A binder for this site on 4-hydroxy-4-methyl-2-oxoglutarate aldolase from Bacillota faced a mixed chemical problem. The largely helical surface offered a few nonpolar side chains interspersed with acids, bases and other polar groups, so covering it meant also accommodating groups that water solvates well. Every structure and every effect on binding described here was computed, and none was measured.

The target sequence was: MSFKTADLCDEFSEELQVCEIGFQSYGGNRRFSGPIATLQVYEDNVLVRQALETLPAGTVLVVDGGGSKRCALLGDVLGAIAESRGLAGVIINGCARDVADLALQKIGVLAIGSNPLKSKKEGKGKRDVVLEFGGVKWTPGHFVYADEDGVILSPRAL

The starting design, a 94-residue minibinder, was: NPILDEIFRRLGERFPLNVQVYLMVQIRRRLRQLGPDSPAARRELRRIRAAVRSIGDDVALFEAVMAIINPDGGFDPDNVDDDENQEAVRRLLA

A model of the two together, with the target as the first chain:
């Protein structure tokens, strides 16, 4: 529950991966953790919404948007879905929008930036795949810990 | 904010997810406009809480909440900016 990523690294460093991306924190929760579910999409957020509507409470959804800064994959509507369903947060290799409104929601939202344009609605992408970005591998069912210092991954709950 | 937490919980007990989410988004956008900690925001939250506690008819509750957060009127379900939420709101109001 109460953790610091620096402390976890001090204790468990050989078991952990440390993500190299300096994410922006847009959600109301700067610290969050949970088992991860993964998505791979490109400028299309249909699967993002579907995942948020179906994943178990406590999950962190990790979205590899290919690093695109040309549109947003998540705004305050999808953030409200995640919050209402008790997800711990969303980590996006891509952009968010409605960031002033996201800041009021009780979830974690990490993204590489913001962009006011919405994404496409064609429904393309893959769910439950291993992702590779930020110098780490994101494996479905592994665990993420995020706070002000960074984002770390563990194959098990710490 | 315990008042907002109660409001959102009760809305979730009354409405399908897409209607609940629509109302959550509109309430939060309104609070941001007023200043989340402002006296005006606190007054509107108390009025919304009273409505969710007292109004038994779901359509009447939806309309009461919208009247509180949109005092100038003019809610149009065709102007809901998310297609799935729009359809759910239209279904509620039909």
């Amino acid at each position: 529950m109460s953790f610091k990523t620096a402390d976890l690294c001090d204790e468990f460093s050989e078991e952990l991966q440390v993500c190299e991306i300096g994410f922006q924190s847009y959600g109301g929760n700067r610290r969050f953790s949970g088992p991860i579910a993964t998505l791979q999409v490109y400028e299309d957020n249909v699967l993002v919404r579907q995942a948020l509507e179906t994943l178990p409470a406590g999950t962190v959804l990790v979205v590899d948007g290919g690093g695109s800064k040309r549109c947003a994959l998540l705004g305050d509507v999808l953030g409200a879905i995640a919050e209402s369903r008790g997800l711990a947060g969303v980590i996006i290799n891509g952009c968010a929008r409605d960031v002033a409104d996201l800041a009021l929601q009780k979830i974690g939202v990490l993204a590489i930036g913001s962009n006011p344009l919405k994404s496409k609605k064609e429904g393309k992408g893959k769910r439950d795949v291993v992702l590779e970005f930020g110098g780490v591998k994101w494996t479905p069912g592994h665990f993420v810990y995020a706070d002000e210092d960074g984002v770390i991954l563990s194959p098990r709950a710490l | 904010n315990p008042i907002l937490d109660e409001i959102f919980r009760r809305l979730g007990e009354r409405f399908p997810l897409n209607v609940q989410v629509y109302l959550m988004v509109q309430i939060r956008r309104r609070l941001r406009q007023l200043g989340p900690d402002s006296p005006a925001a606190r007054r509107e939250l108390r009025r919304i809480r009273a409505a969710v506690r007292s109004i038994g008819d779901d359509v009447a509750l939806f309309e009461a909440v919208m009247a509180i957060i949109n005092p100038d009127g003019g809610f149009d379900p065709d102007n809901v900016d998310d297609d799935e939420n729009q359809e759910a709101v239209r279904r509620l109001l039909a």

The binder presented mainly its second helix to the target, with further contacts from helix 1, helix 5 and a loop. Each step mutated the current lead, the best design so far, and was compared with it.

The first step combined M24A in helix 2 with D81H in a loop, and predicted affinity decreased sharply. Binder M24 had rested against target S84, whereas alanine made no lasting contact. Position 81 had no consistent partner as either aspartate or histidine. Lost packing at position 24 was a plausible cause, although the mutations were not separated.

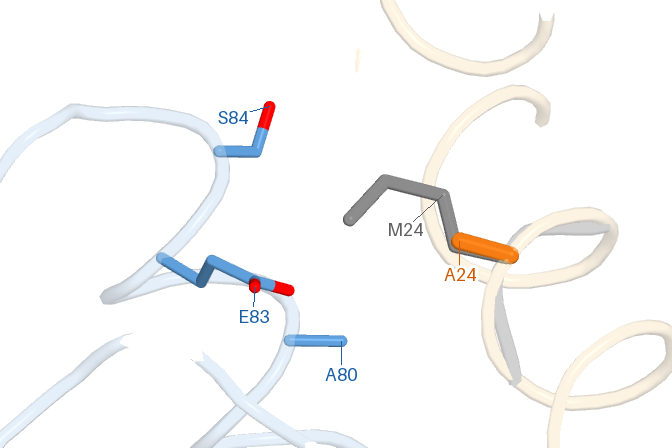
M24A beside target A80, E83 and S84, with the old side chain in gray, the new one in orange and target residues in blue. The close-ups each come from a single predicted structure, whose polar contacts are dashed; the discussion ignores those that don't recur across predictions.

L34I, in helix 2, was predicted to be neutral. Neither isomer made sustained contact with the target, which probably explained the indifference. The starting design remained the current lead.

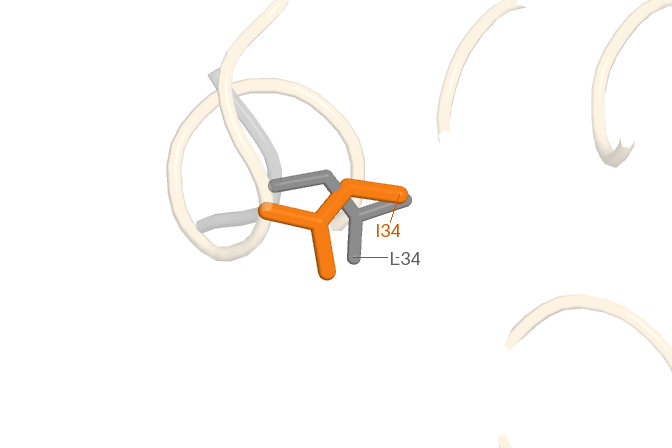
L34I, with no target residue close enough to be drawn.

Pairing D5Q in helix 1 with R28M in helix 2 was expected to reduce affinity greatly. Binder D5 had formed a salt bridge with target K106. Binder R28 had formed one with target E83, while also hydrogen bonding to the L104 backbone and lying against L104 and Q105. The variant could not be placed reliably on the target. Both mutations removed a complementary charge, but their separate costs were unknown.

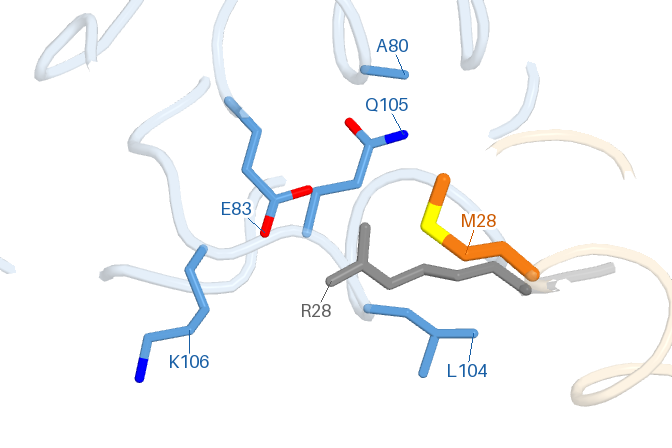
R28M with target A80, E83, L104, Q105 and K106.

V25G in helix 2, together with N85E in helix 5, was predicted to be deleterious. Glycine gave up the valine's packing against target D76 and V77, and glutamate exchanged the asparagine's hydrogen bond to target R49 for contact with V77. Binder V21 also reached V77, but Q20 and M24 lost target S84, and R28 lost Q105. Glycine leaves a gap and tends to destabilize helices, which may have contributed.

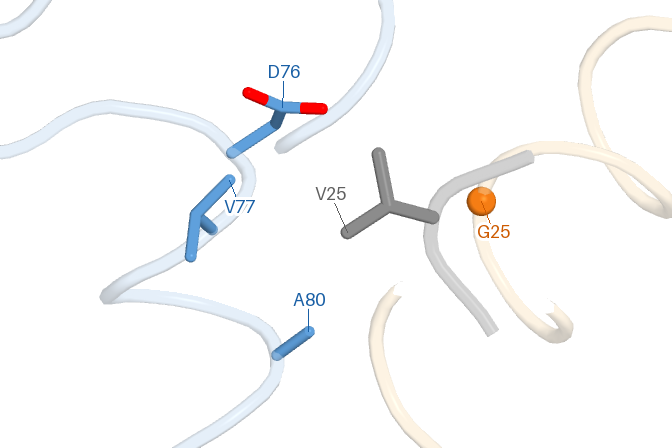
V25G with target D76, V77 and A80.

With R28Q alone, predicted affinity decreased. Glutamine hydrogen bonded to target E83 and Q105, and binder P36 gained contact with L104. However, the salt bridge, the backbone hydrogen bond and the arginine's packing were gone. Polar contacts from a shorter side chain apparently did not compensate.

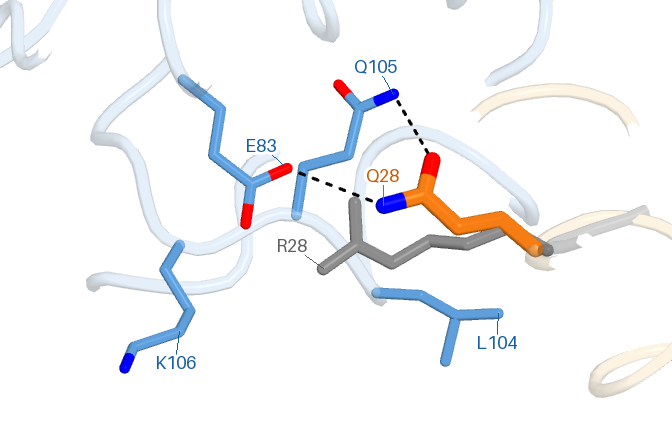
R28Q with target E83, L104, Q105 and K106.

R28Y was expected to enhance affinity. Tyrosine hydrogen bonded to target E83 and lay against E83, L104 and Q105, while binder P36 again met L104. Positive charge was therefore dispensable here. Since the glutamine variant also had an E83 hydrogen bond and the P36 contact, the ring's broad packing surface was the likelier advantage. This variant became the current lead.

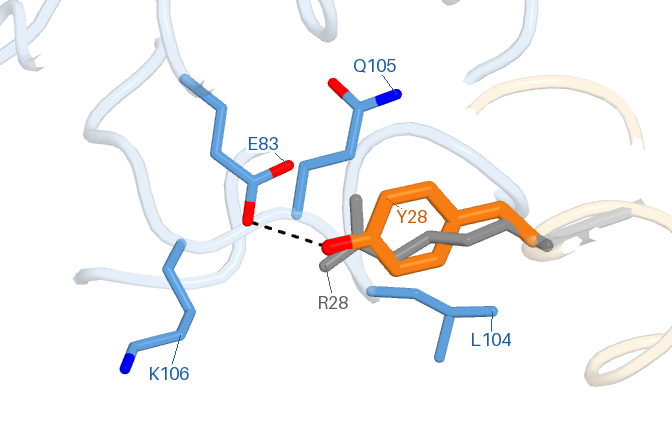
R28Y with target E83, L104, Q105 and K106.

Next, E84D in helix 5 was predicted to be beneficial. The glutamate had contacted and formed a salt bridge with target R49, but had also sat near the like charge of target E53. The shorter aspartate only grazed R49. Relief of repulsion might have outweighed the lost bridge, although the contacts alone did not establish this. E84D was carried forward alongside R28Y.

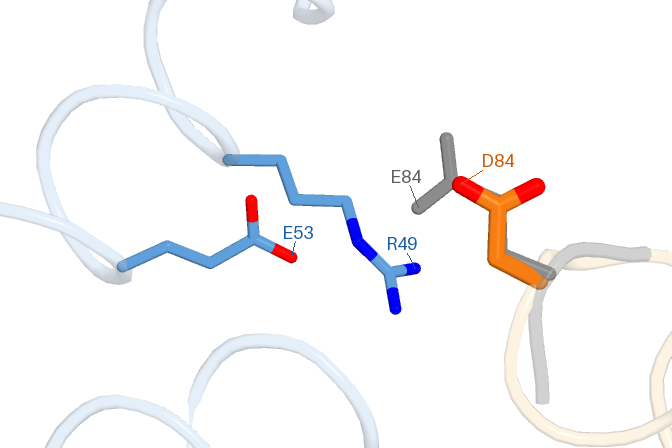
E84D with target R49 and E53.

Q20L, in helix 2, brought a large decrease in predicted affinity. Binder Q20 had hydrogen bonded to target S84, and with leucine the calculation found no dependable binding arrangement. Leucine cannot hydrogen bond through its side chain, so the result suggested that the serine needed a polar partner here.

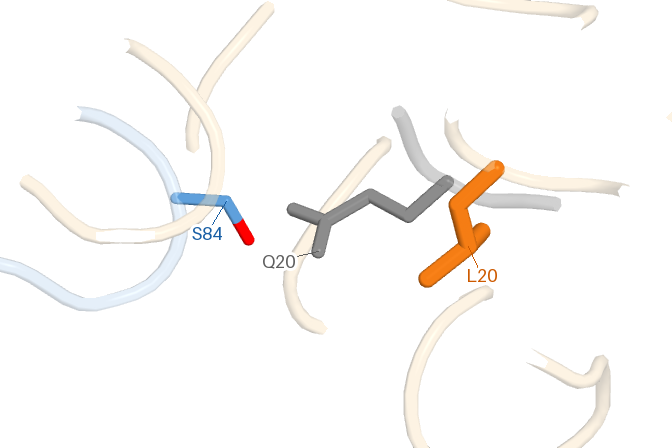
Q20L near target S84, with the variant laid onto the earlier design's pose.

M24W was predicted to be strongly deleterious. In the current lead, binder M24 lay across target A80, E83 and S84. Tryptophan merely brushed A80 and S84, and the neighboring Q20 lost its hydrogen bond to S84. The rigid, bulky ring probably could not follow the surface as flexible methionine did.

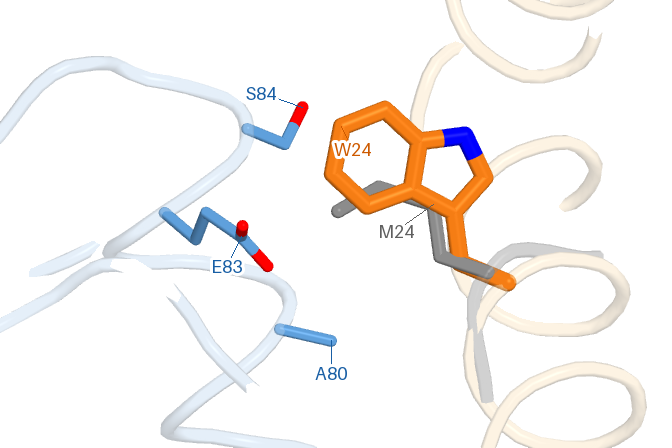
M24W with target A80, E83 and S84.

At the same position, M24Q was expected to reduce affinity. Glutamine, though similar in length to methionine, made only faint contact with target A80, E83 and S84. A new salt bridge between binder D81 and target R97 did not rescue it. Taken with alanine and tryptophan, this suggested that position 24 needed reach, flexibility and nonpolar character together.

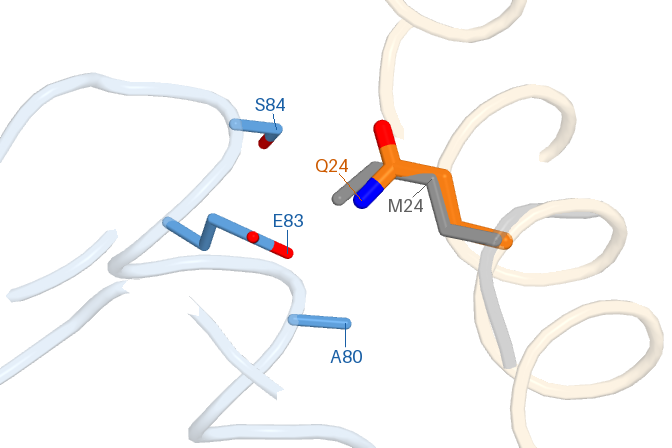
M24Q with target A80, E83 and S84.

When N18Q in helix 2 was combined with N85V in helix 5, predicted affinity increased. Binder N18 had hydrogen bonded to target R49, and the longer glutamine reached both R49 and E53. An amide suits such a pair because it can accept from arginine and donate to glutamate. V85 surrendered the asparagine's hydrogen bond to R49 and only skimmed R49 and V77, while binder D84 moved near E53. The extra hydrogen bond was an attractive explanation, but neither mutation was tested alone. Both entered the current lead.

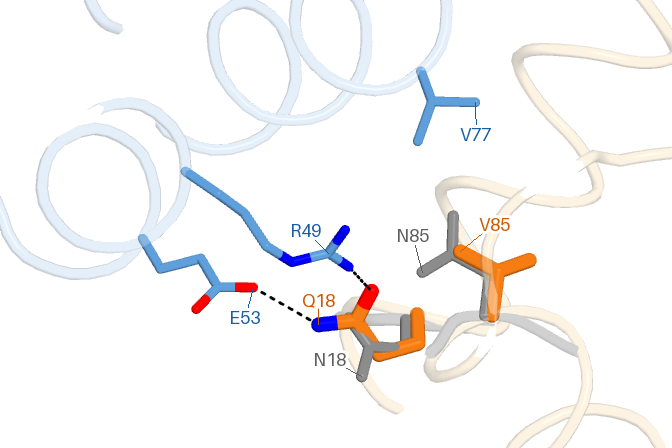
N18Q and N85V with target R49, E53 and V77.

V21N, in helix 2, was expected to reduce affinity substantially. Valine had covered target A80 and I81, whereas asparagine kept I81, lost A80 and hydrogen bonded to S84. Meanwhile binder Q20 lost its own bond to S84, Q18 lost E53 and L17 lost R85. A polar group on this nonpolar patch seemed to unsettle the surrounding interface.

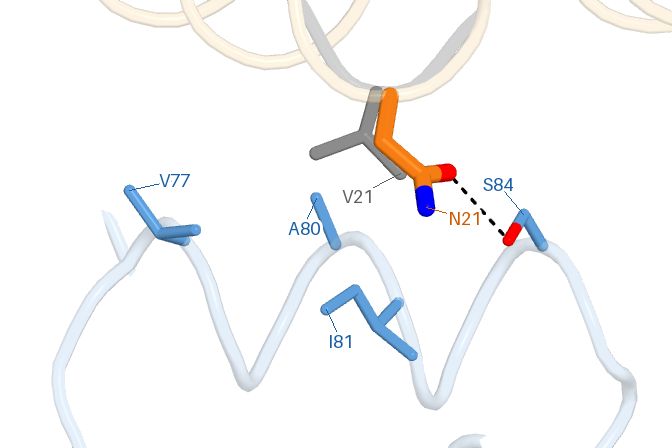
V21N with target V77, A80, I81 and S84.

The helix 2 pair R29K and R32P was predicted to be highly deleterious. Binder R29 had formed a salt bridge with target D76, and R32 had lain against A100 and D101, forming a salt bridge with the latter. No trustworthy complex emerged for the variant. Lysine preserved the charge, whereas proline removed it and tends to break helices. Proline was thus the likelier culprit, though this was not isolated.

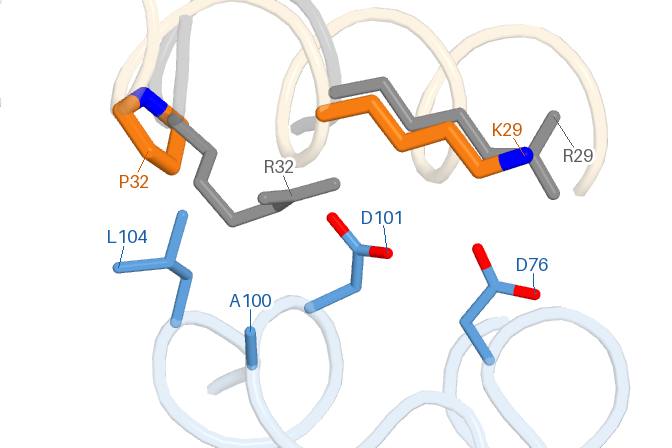
R32P and R29K near target D76, A100, D101 and L104, with the variant laid onto the earlier design's pose.

For F8M in helix 1 with V25I in helix 2, predicted affinity decreased. Methionine lost the phenylalanine's marginal contact with target E83. Isoleucine retained the valine's contacts with D76 and V77 and added A80, while binder R32 shifted its packing from D101 to L104. These changes did not clearly explain the decline, and either mutation could have been responsible.

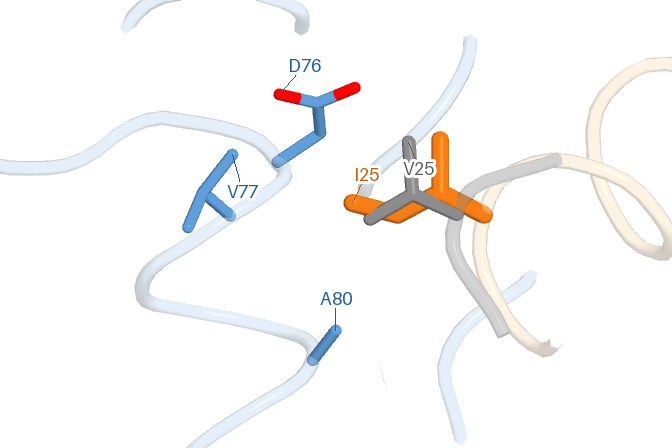
V25I with target D76, V77 and A80.

L17R, in helix 2, was predicted to be deleterious. Leucine had rested against target R85. Arginine kept that contact and hydrogen bonded to target S84, including its backbone, but placed a positive charge beside R85. Binder Q18 lost its bond to E53, and Q20 its bond to S84. Repulsion and the displaced bonds probably outweighed the new ones.

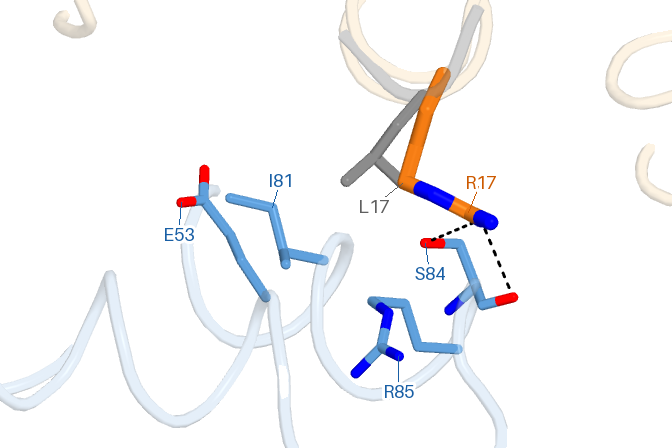
L17R with target E53, I81, S84 and R85.

The best design overall carried N18Q, R28Y, E84D and N85V. Its interface was modelled with confidence, and its predicted affinity was far higher than that of the start.

Its sequence was: NPILDEIFRRLGERFPLQVQVYLMVQIYRRLRQLGPDSPAARRELRRIRAAVRSIGDDVALFEAVMAIINPDGGFDPDNVDDDDVQEAVRRLLA

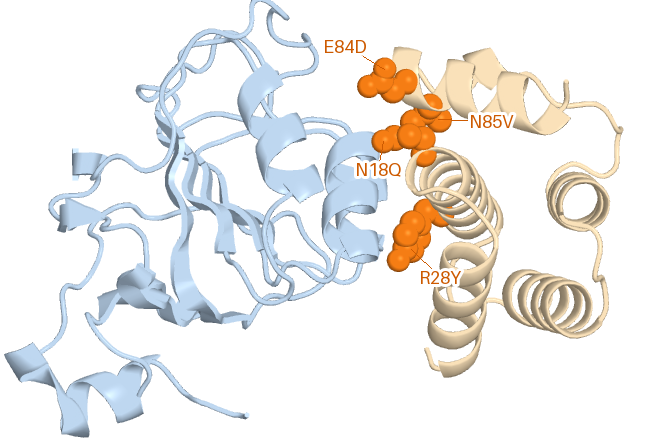
The whole final complex, with the target in pale blue, the binder in pale orange and side chains that differ from the start as orange spheres.

The predictions favored an interface carried by binder helix 2, with nonpolar side chains along its center: L17 against target R85, V21 over A80 and I81, and flexible M24 across A80, E83 and S84. V25 covered D76 and V77, although it was only tested in paired mutations. Position 28 was best served by tyrosine, which combined packing against L104 and Q105 with a hydrogen bond to E83. Glutamine suited position 20, facing S84, and position 18, spanning R49 and E53, the latter judged only together with V85.

Around this center, the favored design kept complementary charges: binder D5 with target K106, R29 with D76, R32 with D101, D81 with K118 and D82 with R49. Aspartate was preferred to glutamate at position 84, although in the final model it both formed a salt bridge with R49 and sat near E53, leaving the reason uncertain. The predictions argued against polar residues at positions 21 and 24, a bulky ring at 24, a positive charge at 17 and, less directly, glycine or proline in helix 2. They also favored preserving the hydrogen bond from binder Q20 to target S84, whose loss repeatedly accompanied lower predicted affinity.